# Side-chain swaps in a minibinder against pyocin activator protein PrtN

The binder covered a largely helical surface of pyocin activator protein PrtN. On this surface, a tryptophan and an adjoining proline–histidine loop offered rings to pack against, while flanking arginines offered positive charge. All structures and binding outcomes described here came from computation, not from measurement.

Target sequence: MTTLPATLEQLRRRYDRPCLPLDEVRAEWLPHINSEEHLLKQIRLGRIRLRYTRLHSRKGIPVVYLDDLARWLLSRNPSNTQPAGHLPAFNSNGDTAP

Starting binder, 84 residues: PSIYAILIRDQEELFRSAAADPEGPYAVHAYELARRYIERKRRMAEEAEGEEAEAGRRLLRIYREGYRFLRPYAERQLRRAAAQ

Here is the predicted structure of the unmutated complex.
């Protein structure tokens, strides 16, 4: 699982859909962020580089396609893992550099 | 590493960092995170199969241990905040 195709295949096995609601991604992969609204703010500020799409219209729910999720997971890549000296700021109000 | 290895690593680090500064405000956040999501990890451990279930069992242990360790520190901080 050190490559994009391998990571994507595993995500497809876990999730049998092409995309997930952003709040589902938050709850599982970014649980330190307390709400979808907070996650959207962090993404808009560039603090979390997770691509999302609104289905159907600008009023649609934000979703994350599995290939975008895989890319984001690899940008946090364990083969480049450094000892984490800090956590994201409390509730992600602070700097969460990629 | 598999997606489950990434998930486990990230959440071990979350609780390790909270435990390294249990008097800080992040300990309260991590405690409440554990309280909120332990049930989801229990379901993952008990309802999934194979590697996913193994990851669920590992994550459940991480969350339970983090919750138990952080609880006295988090409760003290919450009591102090309420007394202000």
């Amino acid at each position: 699982m050190t490559t994009l195709p391998a990571t994507l295949e595993q995500l497809r096995r876990r999730y049998d859909r092409p995309c997930l609601p952003l709040d589902e991604v938050r709850a599982e992969w970014l649980p330190h962020i307390n709400s979808e609204e907070h996650l959207l703010k962090q993404i808009r500020l560039g603090r979390i580089r997770l691509r999302y799409t609104r289905l159907h219209s600008r009023k649609g729910i934000p979703v994350v396609y599995l290939d975008d999720l895989a890319r984001w997971l690899l940008s946090r890549n364990p083969s480049n893992t450094q000892p984490a000296g800090h956590l994201p700021a409390f509730n992600s109000n602070g700097d969460t550099a990629p | 590493p598999s997606i489950y290895a990434i998930l486990i690593r990230d959440q071990e680090e979350l609780f390790r960092s909270a435990a390294a500064d249990p008097e800080g405000p992040y300990a309260v956040h991590a405690y409440e995170l554990a309280r909120r999501y332990i049930e989801r990890k229990r379901r993952m451990a008990e309802e999934a199969e194979g590697e996913e279930a193994e990851a669920g069992r590992r994550l459940l242990r991480i969350y339970r241990e983090g919750y138990r360790f952080l609880r006295p520190y988090a409760e003290r901080q919450l009591r102090r905040a309420a007394a202000q």

In the starting model, the binder's N-terminal loop and first helix lay across target Trp29 and reached Arg76. Its second helix met target Pro31 and His32, and its third approached Arg14. Each candidate was made from the incumbent, the best design up to that point.

## 1. I3S and P25V

Binder Ile3, in the N-terminal loop, nestled against target Gln10, Leu11, Arg14 and Trp29, with a backbone hydrogen bond to Gln10. Binder Pro25, in a later loop, made no lasting contact. With I3S and P25V, predicted binding deteriorated sharply versus the incumbent, and no reliable complex emerged. Serine probably left a hydrophobic patch uncovered, although losing the proline may also have loosened the binder.

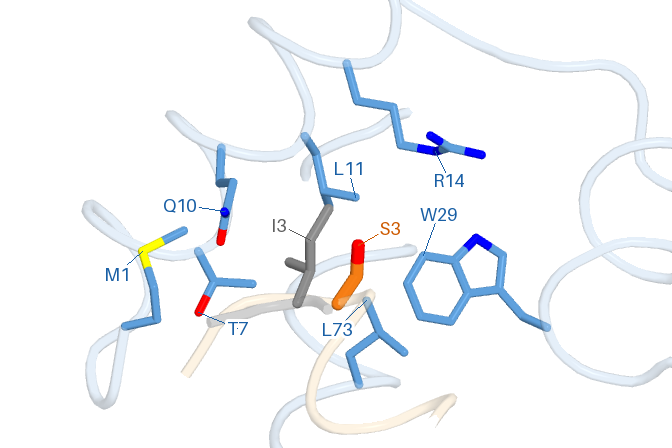
I3S overlaid on the earlier pose, with the old side chain gray, the new one orange, and target residues including Gln10, Leu11 and Trp29 blue. In every panel, a dashed line is a polar contact in that particular model; the description keeps to bonds found in a majority of the models.

## 2. I3V and L33I

I3V shortened the same binder isoleucine, while L33I reshaped a second-helix leucine that rested on target Pro31. When introduced together, the swaps were predicted to impair binding, and the binder's placement became uncertain. Both retained hydrophobic character, suggesting that reach or shape mattered at one or both sites.

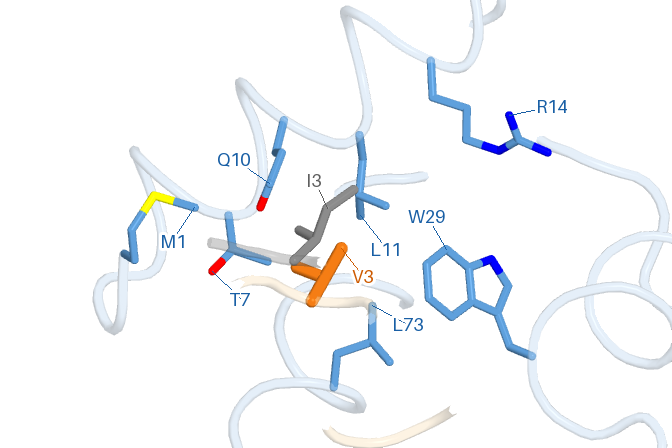
I3V beside target Gln10, Leu11, Arg14 and Trp29.

## 3. S17Q and L33A

Binder Ser17, in the first helix, had no regular partner on the target, whereas Leu33 covered target Pro31. The S17Q and L33A swaps hurt modelled binding and left no dependable pose. Alanine was probably too short to reach the proline ring, though its effect was not isolated.

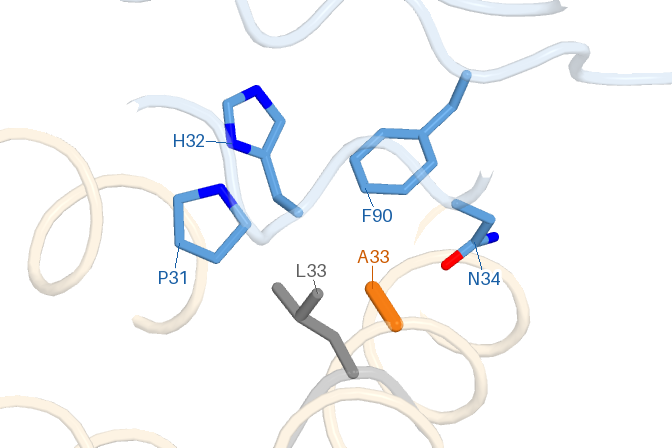
L33A near target Pro31, His32 and Asn34.

## 4. Q11I and Y26V

Binder Gln11, in the first helix, hydrogen-bonded to the backbone of target Glu28, and binder Tyr26, in the second, leaned on target Leu87. The computed consequence of Q11I with Y26V was a loss of binding, with no well-defined complex. Isoleucine's side chain cannot form hydrogen bonds and valine offers less surface than tyrosine, so either could have contributed.

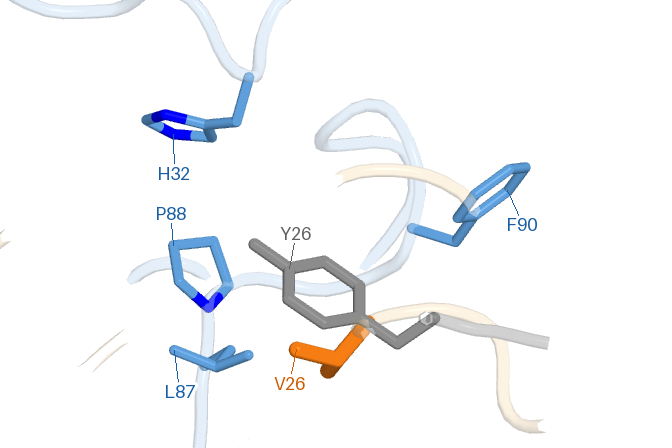
Y26V overlaid on the earlier pose, near target Leu87, Pro88 and Phe90.

## 5. E52D and Y63F

In the binder's third helix, Glu52 formed a salt bridge with target Arg14, and Tyr63 grazed target Pro31. With E52D and Y63F, predicted binding fell far below the incumbent's, and the binder could not be placed reliably. Aspartate kept the charge but may have fallen short of the arginine; removal of the tyrosine hydroxyl remained another possible cause.

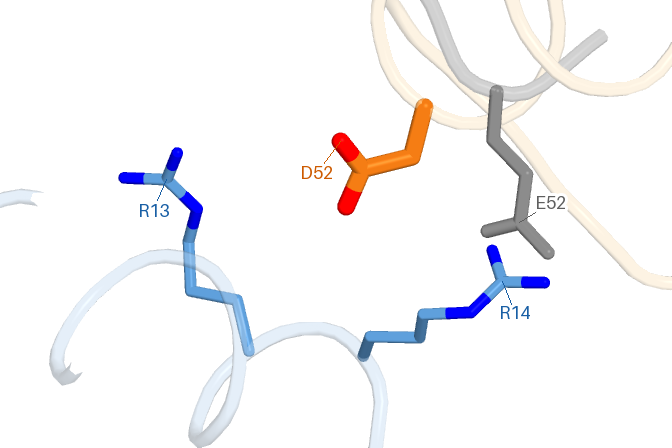
E52D beside target Arg13 and Arg14.

## 6. Q11A and H29E

Q11A removed the binder amide that bonded to target Glu28. H29E replaced a second-helix histidine that lay against target His32 and hydrogen-bonded to its backbone. In this binder, the pair was predicted to impair binding severely, and no trustworthy pose remained. Giving up two hydrogen bonds to the target's main chain was a plausible explanation.

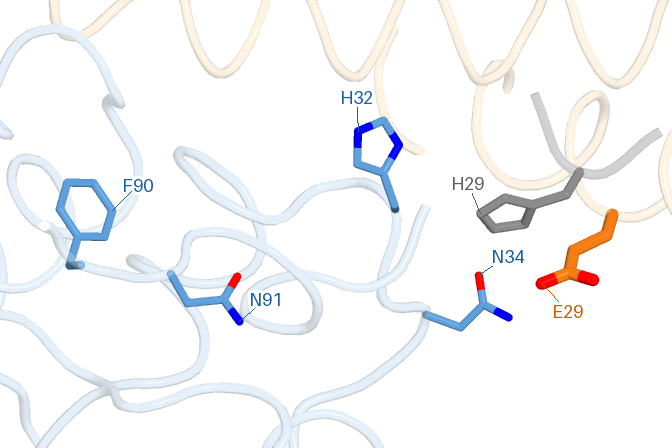
H29E near target His32, Asn34 and Phe90.

## 7. H29V and E51Q

Binder His29, the partner of target His32, was changed along with third-helix Glu51, which only brushed target Gln10. The H29V and E51Q swaps hurt predicted binding, so the starting design remained the incumbent. The new contacts were unresolved, but valine's lack of a ring or a hydrogen-bonding group could account for the decline.

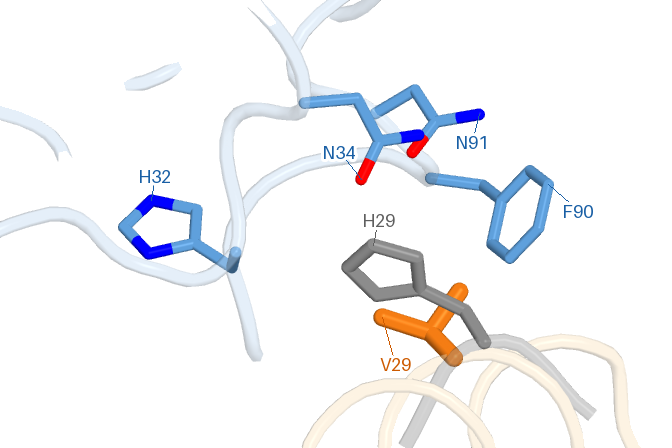
H29V overlaid on the earlier pose, near target His32 and Asn34.

## 8. P1Q and L14F

Binder Pro1 made glancing contact with target Met1 and Thr2, as did first-helix Leu14 with target His32 and Leu87. For complex formation, the predicted consequence of P1Q with L14F was a large gain, and both were carried forward.

Binder Phe14 now packed against target His32 and Leu87, while Gln1 only skimmed target Thr2 and Asn77. The pose shifted: binder Tyr4, Ile6 and Leu7 gained packing against target Trp29, Arg76 and Pro31, respectively, and binder Ile3 lost its backbone hydrogen bond. The broader aromatic side chain may have improved the fit, but neither swap was tested alone.

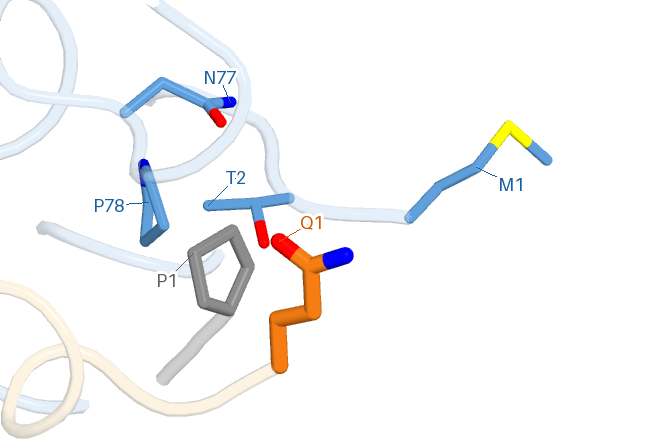
P1Q near target Met1, Thr2, Asn77 and Pro78.

## 9. L7I and E51D

In the new incumbent, first-helix Leu7 spanned target Trp29 and Pro31, and binder Glu51 hydrogen-bonded to target Gln10. With L7I and E51D, modelled binding deteriorated. Ile7 kept both partners, but Asp51 lost steady contact, while binder Arg9 gained a hydrogen bond to the backbone of target Arg76. Isoleucine, which branches nearer the backbone, may have suited this helical site less well, although the lost bond to Gln10 could also have counted.

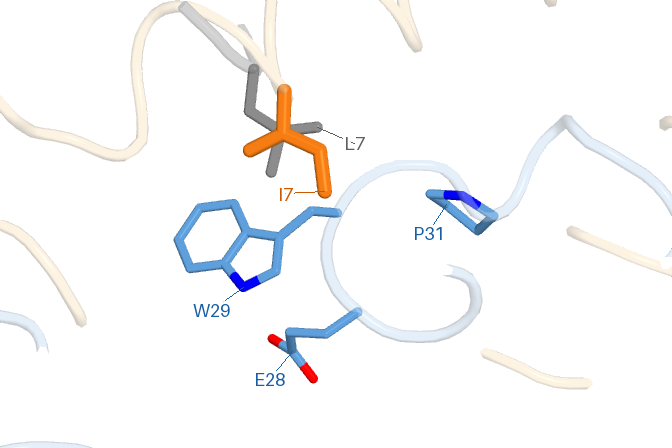
L7I beside target Glu28, Trp29 and Pro31.

## 10. L33K and A81E

Binder Leu33 now lay against both Pro31 and His32 of the target, whereas Ala81, in the binder's third helix, had no stable contact. When introduced, L33K and A81E were predicted to impair binding greatly, and the complex became ill-defined. Placing a charge where leucine had provided nonpolar packing seemed the likelier cause.

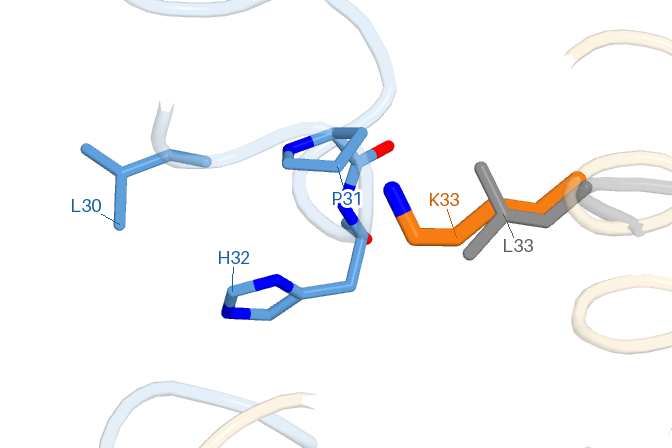
L33K overlaid on the earlier pose, beside target Leu30, Pro31 and His32.

## 11. L7V and Q11E

Binder Leu7 covered target Trp29 and Pro31. One helical turn away, binder Gln11 now touched the same proline and hydrogen-bonded to target His32. The L7V and Q11E swaps badly hurt computed binding, leaving no credible pose. Valine may have opened a gap, and glutamate may have put a charge in a partly buried site.

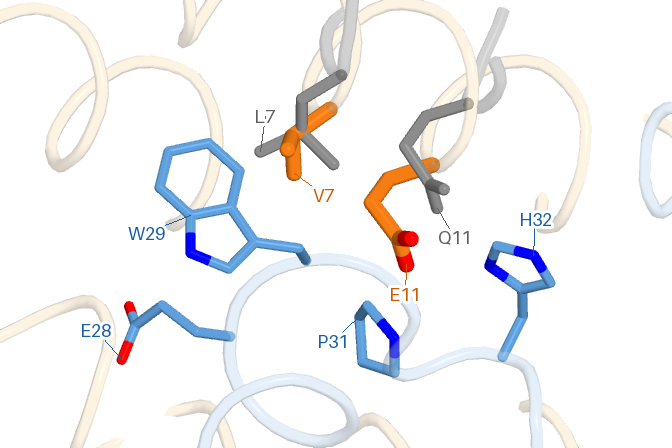
L7V and Q11E with target Glu28, Trp29, Pro31 and His32.

## 12. I6P

Binder Ile6, near the start of the first helix, contacted target Arg76, Asn77 and Pro78. The modelled effect of I6P on binding was a large gain, and this candidate became the incumbent.

Pro6 still packed against target Arg76 and Asn77, and binder Asp10 gained contacts with target His32 and Ala84. Because the swap came alone, the gain could be assigned to it. Proline disrupts the middle of a helix but is often accommodated in the first turn, where its rigid ring may have steadied the backbone in the bound shape.

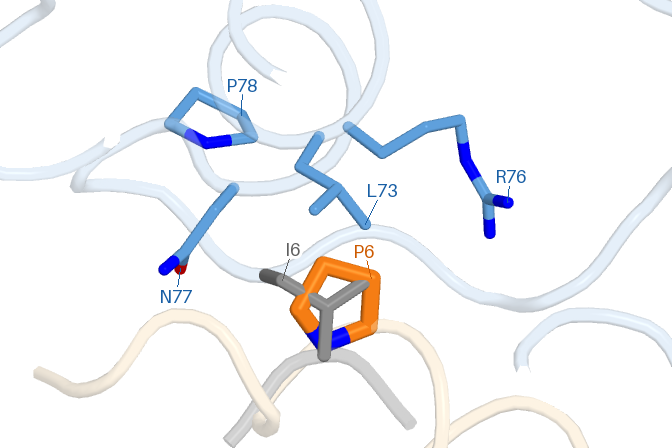
I6P beside target Leu73, Arg76, Asn77 and Pro78.

## 13. I3T and E51S

Binder Ile3 now sat among target Thr7, Gln10 and Trp29, and binder Glu51 hydrogen-bonded to that same glutamine. With I3T and E51S, predicted binding deteriorated steeply versus the incumbent, and no pose could be trusted. Serine, valine and threonine at position 3 had all accompanied losses, suggesting a need for hydrophobic bulk, although each came with a second swap.

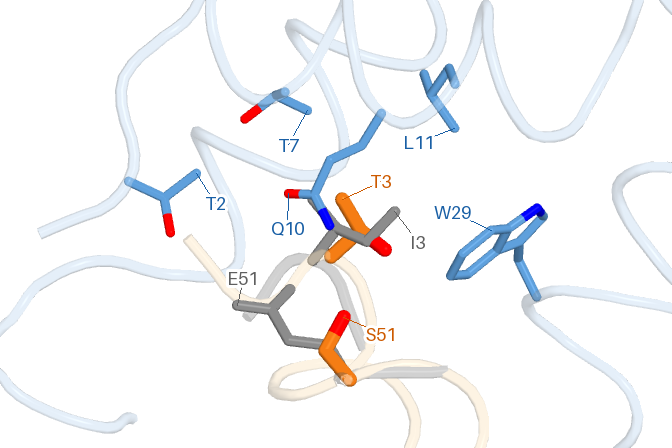
I3T and E51S overlaid on the earlier pose, near target Thr7, Gln10 and Trp29.

## 14. H29F

Binder His29 hydrogen-bonded to the backbone of target His32 and rested against Asn34. Introduced alone, H29F was predicted to impair binding. Phenylalanine packed against both target residues but could not supply the hydrogen bond, and binder Asp10 and Phe14 lost their packing with target Ala84 and Leu87, respectively. A ring alone appeared insufficient. Like glutamate and valine before it, phenylalanine lacked histidine's side-chain hydrogen-bond donor.

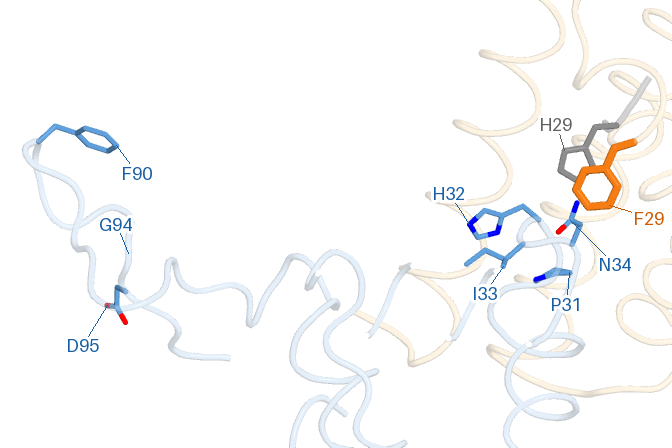
H29F among target Pro31, His32, Ile33 and Asn34.

## 15. K41Y and E51D

Binder Lys41, in the second helix, had no persistent target contact, while Glu51 held its hydrogen bond to target Gln10. The K41Y and E51D swaps helped predicted binding, and both entered the incumbent.

Tyr41 and Asp51 made only marginal contact with target Pro31 and Gln10, respectively, and the packing against target Ala84 and Leu87 was lost. These contacts did not explain the gain. E51D had now appeared in both a weaker and a stronger candidate, which suggested that the Gln10 bond was dispensable and cast more suspicion on L7I in candidate 9.

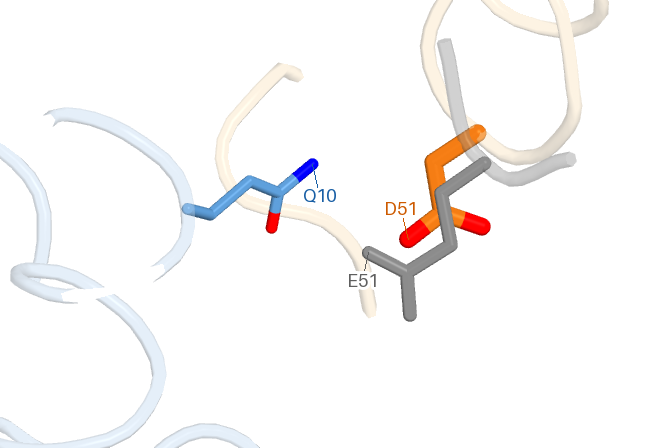
E51D beside target Gln10.

## 16. S17E

Binder Ser17 still had no steady partner on the target. The computed consequence of S17E was essentially no difference in binding, and the incumbent was retained. Glu17 likewise found no lasting contact, which probably explained why the charge was tolerated. A new salt bridge between binder Arg40 and target Glu28 brought no evident advantage.

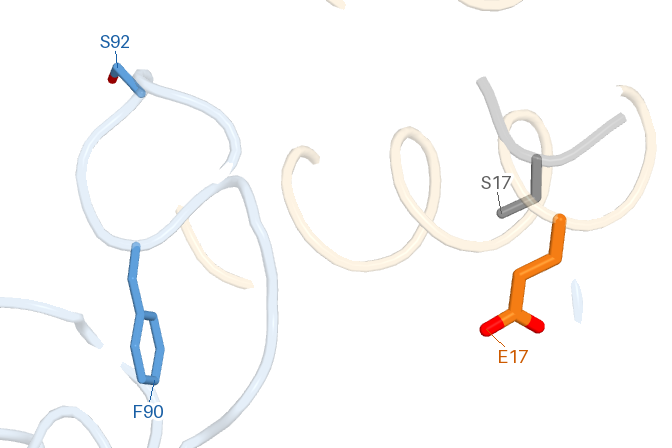
S17E with target Phe90 and Ser92.

## The final design and the target's preferences

Candidate 15 was the best overall, carrying P1Q, I6P, L14F, K41Y and E51D. Its interface was modelled with confidence, and its predicted binding was far better than that of the starting design.

Final sequence: QSIYAPLIRDQEEFFRSAAADPEGPYAVHAYELARRYIERYRRMAEEAEGDEAEAGRRLLRIYREGYRFLRPYAERQLRRAAAQ

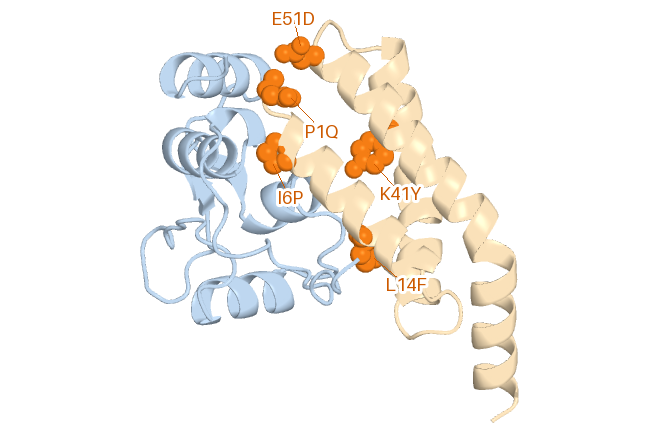
The whole final complex, with the target pale blue, the binder pale orange, and side chains that differ from the start as orange spheres.

The predictions favored a hydrophobic center, with binder Ile3, Tyr4 and Leu7 against target Trp29, and binder Leu7, Phe14, Leu33 and Tyr37 around target Pro31 and His32. Hydrogen bonds bordered it, running from binder Gln11 and His29 to target His32 and from binder Tyr37 to the backbone of target Ala27. On the flanks, the binder's acidic Asp10 and Glu52 paired with target Arg76 and Arg14, respectively. Proline at binder position 6 was the only gain traced to a single swap, while the case for an aromatic residue at position 14 rested on a pair.

The models tolerated glutamate at binder position 17 and, alongside Tyr41, aspartate at 51, but disfavored replacing His29. On the less direct evidence of paired swaps, they also argued against replacing Gln11, shortening Glu52, or putting smaller, differently branched or polar side chains at binder positions 3, 7 and 33.